Point mutations in a minibinder against a LysR-type HTH protein

The target is an HTH lysR-type domain-containing protein from Gammaproteobacteria.

Target sequence: MKLQQMRFVVAIADNQLNVSNAAKALYTSQPGVSRQLRLMEEELDLVIYQRKGKQITGITVQGEYVLAGFREILQKVGEIKYITKTMTLQQDKLEPQYAIAV

Starting binder sequence: SRVRRRMRRILRNPTARRLFLRLFRRLFFGDDEEVAAALAEAEGLDADGIIDAVYAILQKGSGEPLTEEMKEKDFEDFLDDSEDELEEALAQ

In silico complex, binder last:
């Protein structure tokens, strides 16, 4: 399971359950997004998104739990990157940009 | 490209080739019969012919123009995600 796979799965929800729009936002193909979703559902042995034919029509109860978890993981990654970047800027006290920083 | 070299190695082995095409169809397109028929026709080609065919199938299935970089990224991810199965098939 990779962070980028979580982004693919979350992007469907963030794009009104439209796989084509999620693919555009991710700079990849619609079949590529469908593949990532299929792999994730296979790995977790559950269905994240409800379908009617080939269209996603909703989020399953288990899917709501999974998506919430993925959003928290992705948020924590972003927090770590931000915090460590702040630590690096603080350690470089000898550079004048600390005096300018906001 | 590095992605094409990886695919050539796989597609030259008959056992790995069959697995590659089955995984490609199932994972990107599910049980799409038109894709299955197109892959069955392509299986008789050499490795480069099969590579060109799967690129064309991906492009057609997207419904929108794909850059070469987007297609190579999809195939790189597919190869990485399927590595254990494909390497096992190559060993046999």
């Amino acid at each position: 399971m990779k962070l980028q796979q979580m982004r693919f799965v979350v992007a469907i929800a963030d794009n009104q359950l439209n796989v084509s729009n999620a693919a555009k936002a991710l700079y990849t193909s619609q079949p590529g997004v469908s593949r990532q979703l299929r792999l994730m559902e296979e790995e977790l042995d559950l269905v994240i998104y409800q379908r009617k034919g080939k269209q996603i029509t909703g989020i399953t109860v288990q899917g709501e739990y999974v998506l919430a978890g993925f959003r928290e993981i992705l948020q924590k990654v972003g927090e770590i990157k931000y915090i460590t970047k702040t630590m690096t800027l603080q350690q470089d006290k000898l550079e004048p940009q600390y005096a300018i920083a906001v | 490209s590095r992605v094409r070299r990886r695919m050539r190695r796989i597609l030259r082995n008959p056992t790995a080739r069959r697995l590659f095409l089955r995984l490609f169809r199932r994972l990107f397109f599910g049980d799409d019969e038109e894709v299955a028929a197109a892959l069955a026709e392509a299986e008789g080609l050499d490795a480069d012919g099969i590579i060109d065919a799967v690129y064309a199938i991906l492009q057609k299935g997207s419904g929108e123009p794909l850059t070469e970089e987007m297609k190579e990224k999809d195939f790189e991810d597919f190869l990485d995600d399927s590595e254990d199965e494909l390497e096992e098939a190559l060993a046999q």

Every structure and binding outcome described here is a computational prediction, not a measurement.

1. The binder is modified by p.Gly63Asp, and its predicted affinity rises sharply. Gly63, in a loop, has no stable contact with the target. The aspartate hydrogen-bonds to target Ser20, lies against target Gln30 and forms a backbone hydrogen bond with it, while binder Leu58 gains contact with target Ser29. These additions probably anchor the loop. The variant becomes the best design so far.

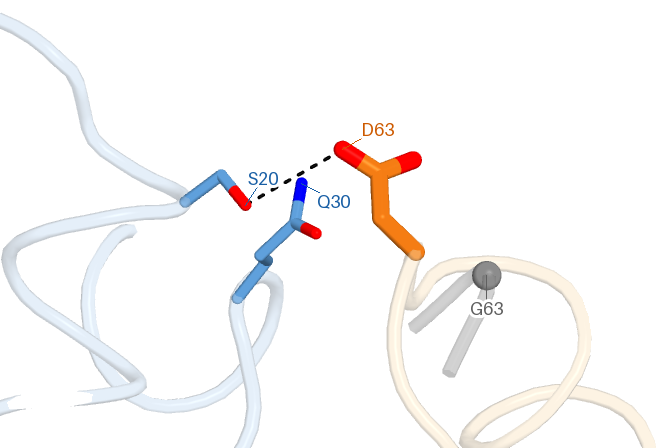
Binder p.Gly63Asp with target Ser20 and Gln30; close-ups show the old side chain in gray, the new one in orange and target residues in blue. Throughout, dashed lines are the polar contacts of just the one model drawn; some don't hold up in repeat predictions, and the text doesn't count them.

2. The p.Asp74Glu mutant looks about level with the best design so far in predicted binding. Asp74, in helix 5, hydrogen-bonds to target Thr28 and Ser29. Glutamate keeps only the Thr28 bond, and binder Arg26 loses its backbone hydrogen bond to target Arg38. A longer acid appears tolerable beside these hydroxyl-bearing residues but offers no advantage, so Asp74 stays.

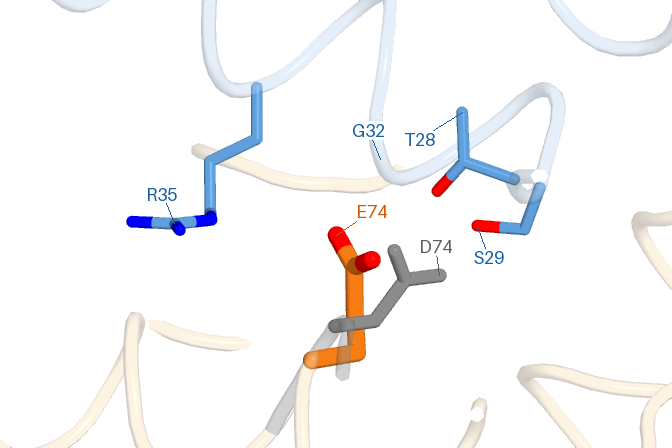
Binder p.Asp74Glu with target Thr28, Ser29, Gly32 and Arg35.

3. Judged against the best design so far, p.Phe29Asn confers much weaker predicted binding. Phe29, in helix 2, rests on target Pro31, a favorable pairing of aromatic and proline rings. The asparagine variant cannot be placed reliably on the target, so its contacts are unknown. A small polar amide is presumably a poor substitute for the ring.

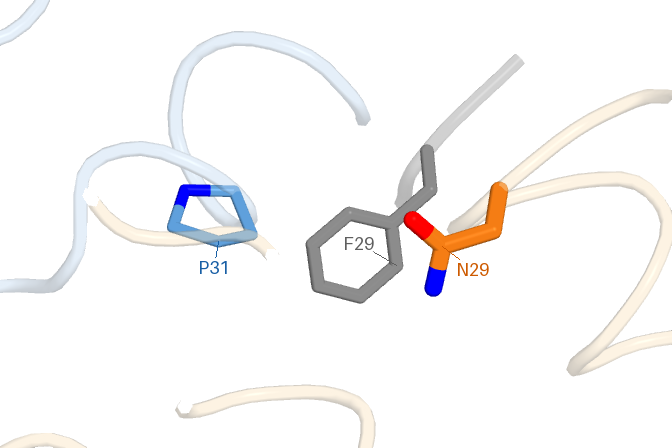
Binder p.Phe29Asn with target Pro31.

4. With p.Leu27Asn in the binder, modelled affinity falls steeply. Leu27, in helix 2, lies against target Arg35 and Leu39 and makes a backbone hydrogen bond to target Arg38. Asparagine touches and hydrogen-bonds to Arg35 but loses the other two partners, and binder Leu58 loses target Ser29. The new bond apparently cannot make up for the lost nonpolar contact with Leu39.

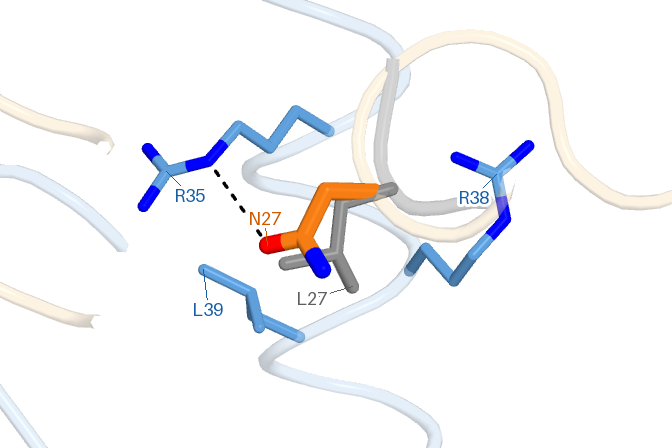
Binder p.Leu27Asn with target Arg35, Arg38 and Leu39.

5. The p.Arg26Glu mutant looks like a step backward in the predictions. Arg26, in helix 2, forms a salt bridge with target Glu42 and a backbone hydrogen bond to target Arg38. Glutamate only grazes Arg38. Reversing the charge removes the salt bridge and may add repulsion from Glu42.

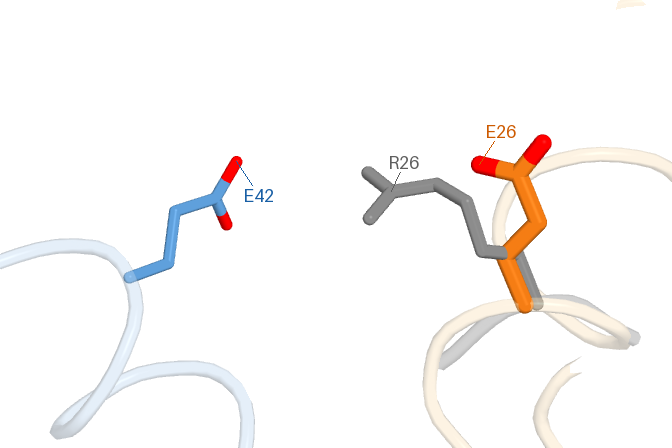
Binder p.Arg26Glu with target Glu42.

6. Compared with the best design so far, p.Asp74His greatly diminishes computed binding. The variant has no dependable bound arrangement to set against the hydrogen bonds from Asp74 to target Thr28 and Ser29. Since glutamate is tolerated, the cause may be the missing negative charge, the bulk of the ring or both.

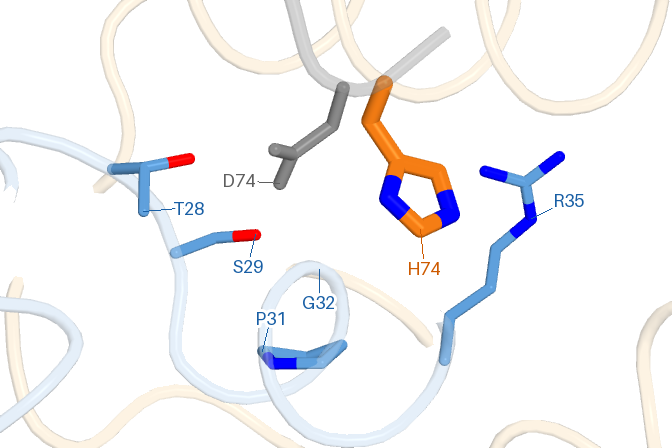
Binder p.Asp74His with target Thr28, Ser29, Pro31, Gly32 and Arg35.

7. When the binder takes p.Asp63Pro, its expected affinity drops markedly. Proline still touches target Gln30, but the hydrogen bond to target Ser20 and the backbone bond to Gln30 both disappear. Proline has neither a polar side chain nor a backbone NH, and it restricts loop geometry. Contact with Gln30 alone seems insufficient.

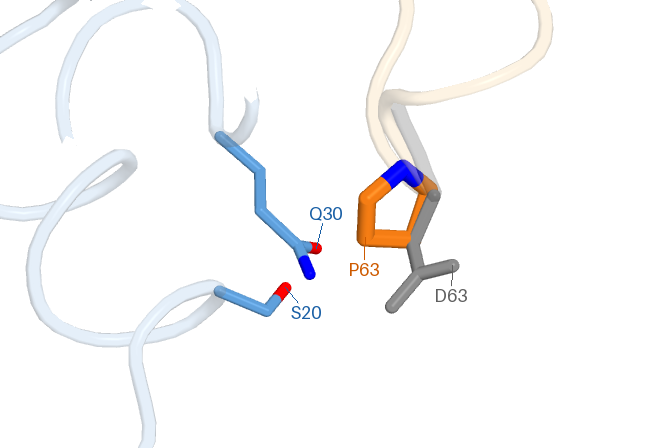
Binder p.Asp63Pro with target Ser20 and Gln30.

8. The p.Arg26Asp mutant looks like a setback for predicted binding. Like glutamate, aspartate gives up the salt bridge to target Glu42 and the backbone bond to target Arg38, which it merely brushes. Acids of both lengths fare worse than arginine, suggesting that charge is what matters here.

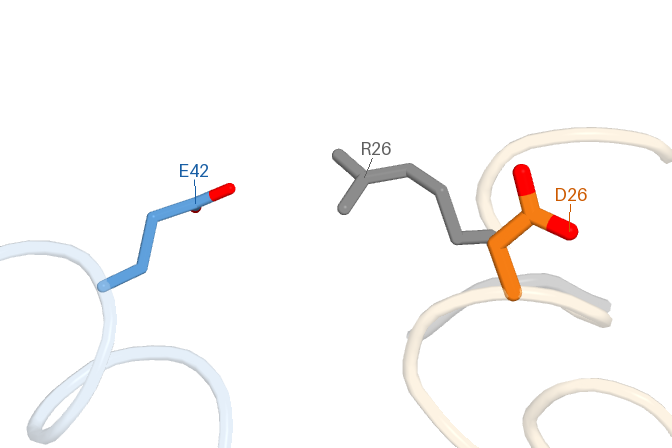
Binder p.Arg26Asp with target Glu42.

9. Relative to the best design so far, p.Asp77Leu confers improved predicted binding. Asp77, in helix 5, makes only marginal contact with target Arg35 and Gln36, whereas leucine sits against target Phe8. Nearby, binder Lys73 gains a hydrogen bond to the backbone of target Leu26 and contact with target Thr28, and binder Asp74 trades its Thr28 bond for one to the backbone of target Ser29. Hydrogen bonds from binder Arg26 to target Arg38 and from binder Asp63 to target Ser20 are lost. The new hydrophobic contact and the adjustments along helix 5 apparently outweigh these losses. This variant, which also carries Asp63, becomes the best design so far.

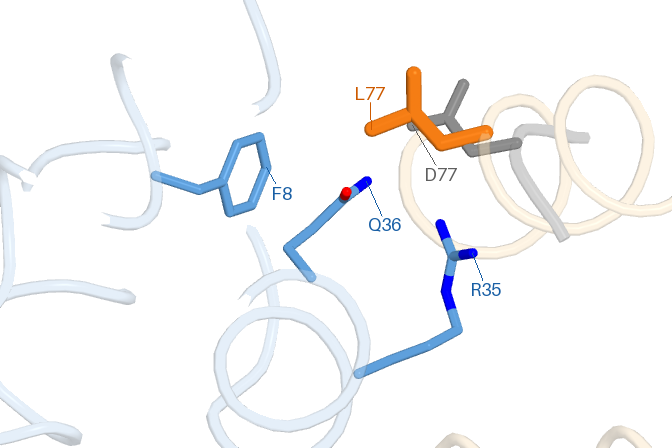
Binder p.Asp77Leu with target Phe8, Arg35 and Gln36.

10. The binder is altered by p.Leu77Ala, and its predicted affinity falls. Alanine loses target Phe8 and scarcely reaches target Arg35. The hydrogen bonds lost in variant 9 return, while binder Lys73 loses target Thr28 and binder Asp74 loses the backbone of target Ser29. Removing the acid is therefore unlikely to be the whole benefit of leucine; the side chain seems to need enough size to reach Phe8.

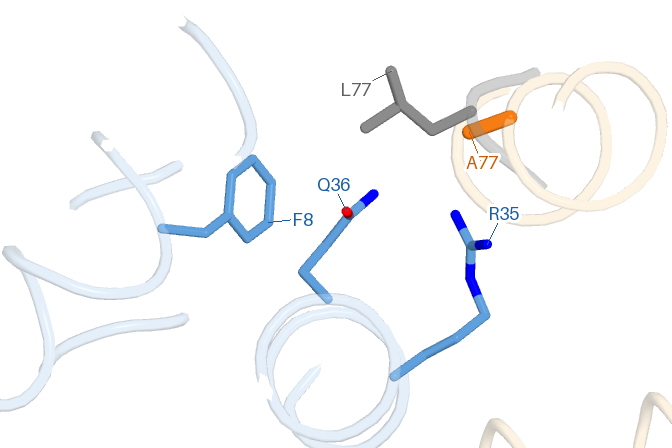
Binder p.Leu77Ala with target Phe8, Arg35 and Gln36.

11. The p.Phe29Glu mutant looks like a large step backward in modelled binding. Glutamate loses target Pro31 and finds no lasting partner. The disruption spreads along helix 2: binder Leu27 loses target Leu39, and binder Phe28 loses target Gly32 and Arg35, although binder Asp74 regains its bond to target Thr28. Together with the asparagine result, this suggests that Phe29 helps seat the whole helix.

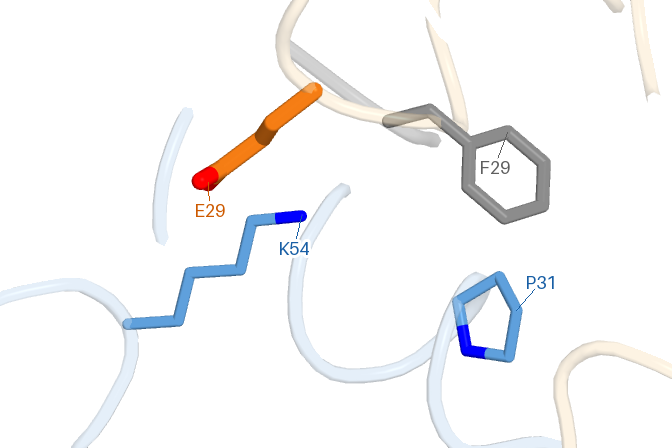
Binder p.Phe29Glu with target Pro31 and Lys54.

12. Set against the best design so far, p.Lys73Glu confers far weaker computed binding. Lys73, in helix 5, hydrogen-bonds to the backbone of target Leu26 and lies against target Thr28. Glutamate makes no consistent contact, and the return of the bond from binder Asp74 to Thr28 does not compensate. The likely reason is that a carboxylate cannot donate a hydrogen bond to a backbone carbonyl.

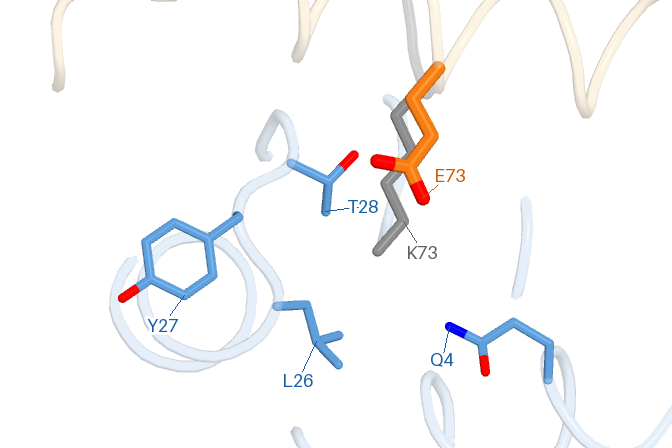
Binder p.Lys73Glu with target Gln4, Leu26, Tyr27 and Thr28.

13. With p.Leu27Gln introduced, predicted affinity holds about steady. Glutamine preserves the contacts of leucine with target Arg35, Arg38 and Leu39 and adds a hydrogen bond to Arg35. Binder Asp81 shifts its packing from Leu39 to Arg35, and binder Asp32 loses its salt bridge with target Lys54. One more methylene than asparagine probably lets this amide retain Leu39. With no clear gain, Leu27 is kept.

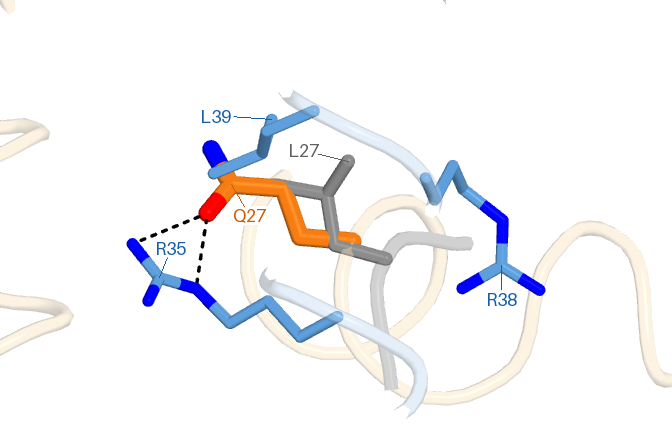
Binder p.Leu27Gln with target Arg35, Arg38 and Leu39.

14. The p.Asp74Tyr mutant looks like a severe setback in the predictions. Asp74 now hydrogen-bonds to both the side chain and the backbone of target Ser29, and the tyrosine variant yields no trustworthy complex. As with histidine, an aromatic ring may crowd this site while removing a well-suited carboxylate.

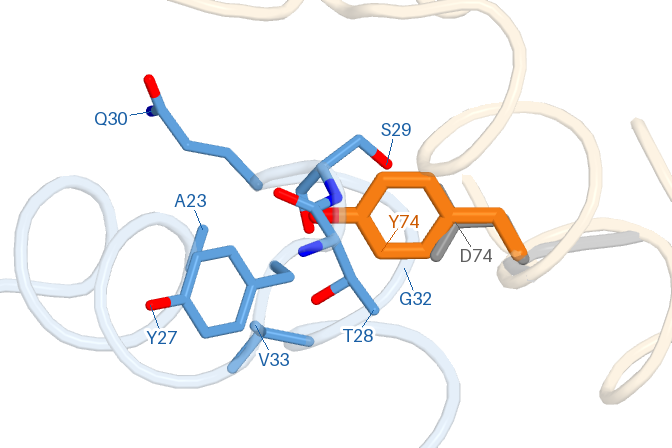
Binder p.Asp74Tyr, laid onto the earlier design's pose, with target Ala23, Tyr27, Thr28, Ser29, Gln30, Gly32 and Val33.

15. Judged against the best design so far, p.Phe28Val greatly reduces expected binding. Phe28, in helix 2, spans target Pro31, Gly32 and Arg35, while valine reaches only Pro31. The binder also loses its salt bridges to target Glu42 and Lys54 and the contact of its Lys73 with target Thr28, despite recovering hydrogen bonds to target Arg38 and Thr28. A broad ring probably fills the space over Gly32, which has no side chain, in a way valine cannot.

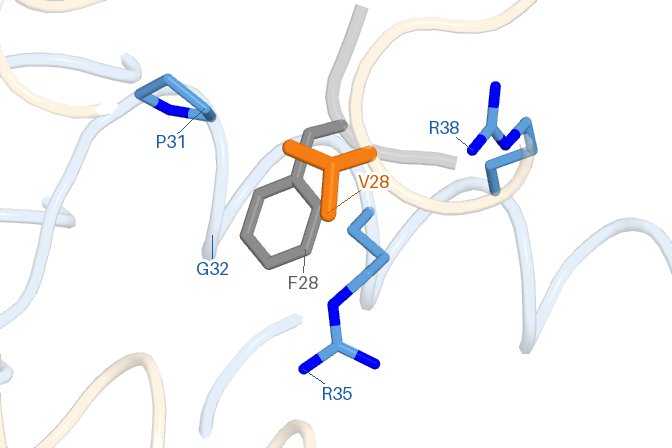
Binder p.Phe28Val with target Pro31, Gly32, Arg35 and Arg38.

16. The binder is modified by p.Lys73Arg, and its modelled affinity is essentially unchanged. Arginine keeps the hydrogen bond to the backbone of target Leu26 but not the contact with target Thr28. A long, positively charged donor thus seems to be the main requirement. Lys73 stays.

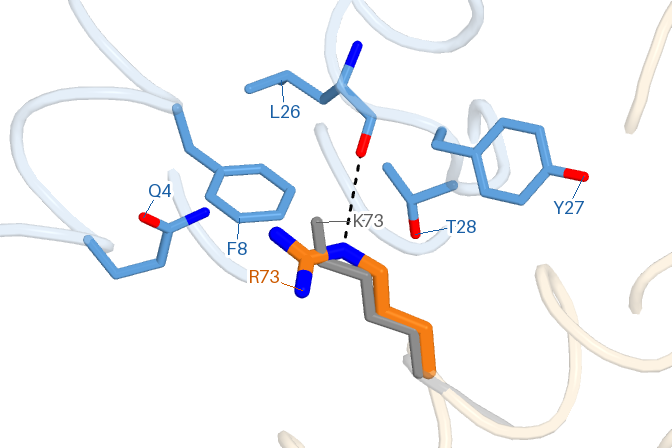
Binder p.Lys73Arg with target Gln4, Phe8, Leu26, Tyr27 and Thr28.

17. The p.Leu27Ile mutant looks like a major step backward for predicted binding. Whereas leucine engages target Arg35, Arg38 and Leu39, the isoleucine variant cannot be positioned with confidence, so contacts offer no explanation. Branching next to the backbone, absent from both leucine and glutamine, may spoil the fit or the helix.

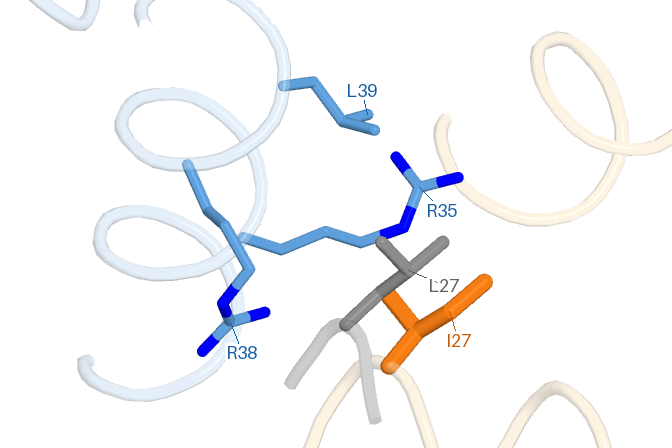
Binder p.Leu27Ile with target Arg35, Arg38 and Leu39.

The best design overall is variant 9, p.Gly63Asp + p.Asp77Leu. It is predicted to bind far better than the starting design, and its interface is modelled with confidence.

Final binder sequence: SRVRRRMRRILRNPTARRLFLRLFRRLFFGDDEEVAAALAEAEGLDADGIIDAVYAILQKGSDEPLTEEMKEKDFELFLDDSEDELEEALAQ

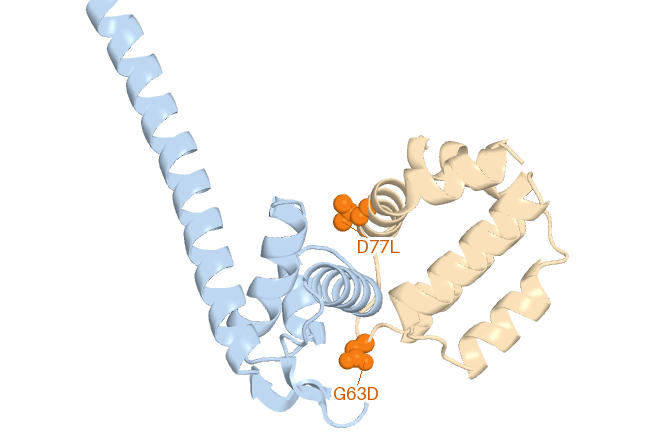
The final complex, with the target in pale blue, the binder in pale orange and the side chains that differ from the start as orange spheres.

The predictions favor a binder that grips this target with two helices and a loop. In helix 2, they favor phenylalanines at 28 and 29 over target Pro31, with Phe28 extending to Gly32 and Arg35. Position 27 suits leucine or glutamine, which both reach target Leu39, and position 26 suits a positive charge facing target Glu42. In the loop, Asp63 is favored against target Gln30. Helix 5 does best with lysine or arginine at 73 for the backbone of target Leu26, an acid at 74 beside target Thr28 and Ser29, and leucine at 77 against target Phe8.

Other binder residues complete the modelled interface but are not varied here. Leu58, Leu66 and Met70 cover the target between Tyr27 and Pro31, and Phe78 rests on target Arg35. Asp32 pairs with target Lys54, Glu64 with target Lys24, and Asp81 with target Lys2 and Arg35.

The predictions disfavor acids at binder positions 26 and 73, asparagine or isoleucine at 27, valine at 28, polar replacements at 29, glycine or proline at 63, aromatic rings at 74, and alanine or aspartate at 77.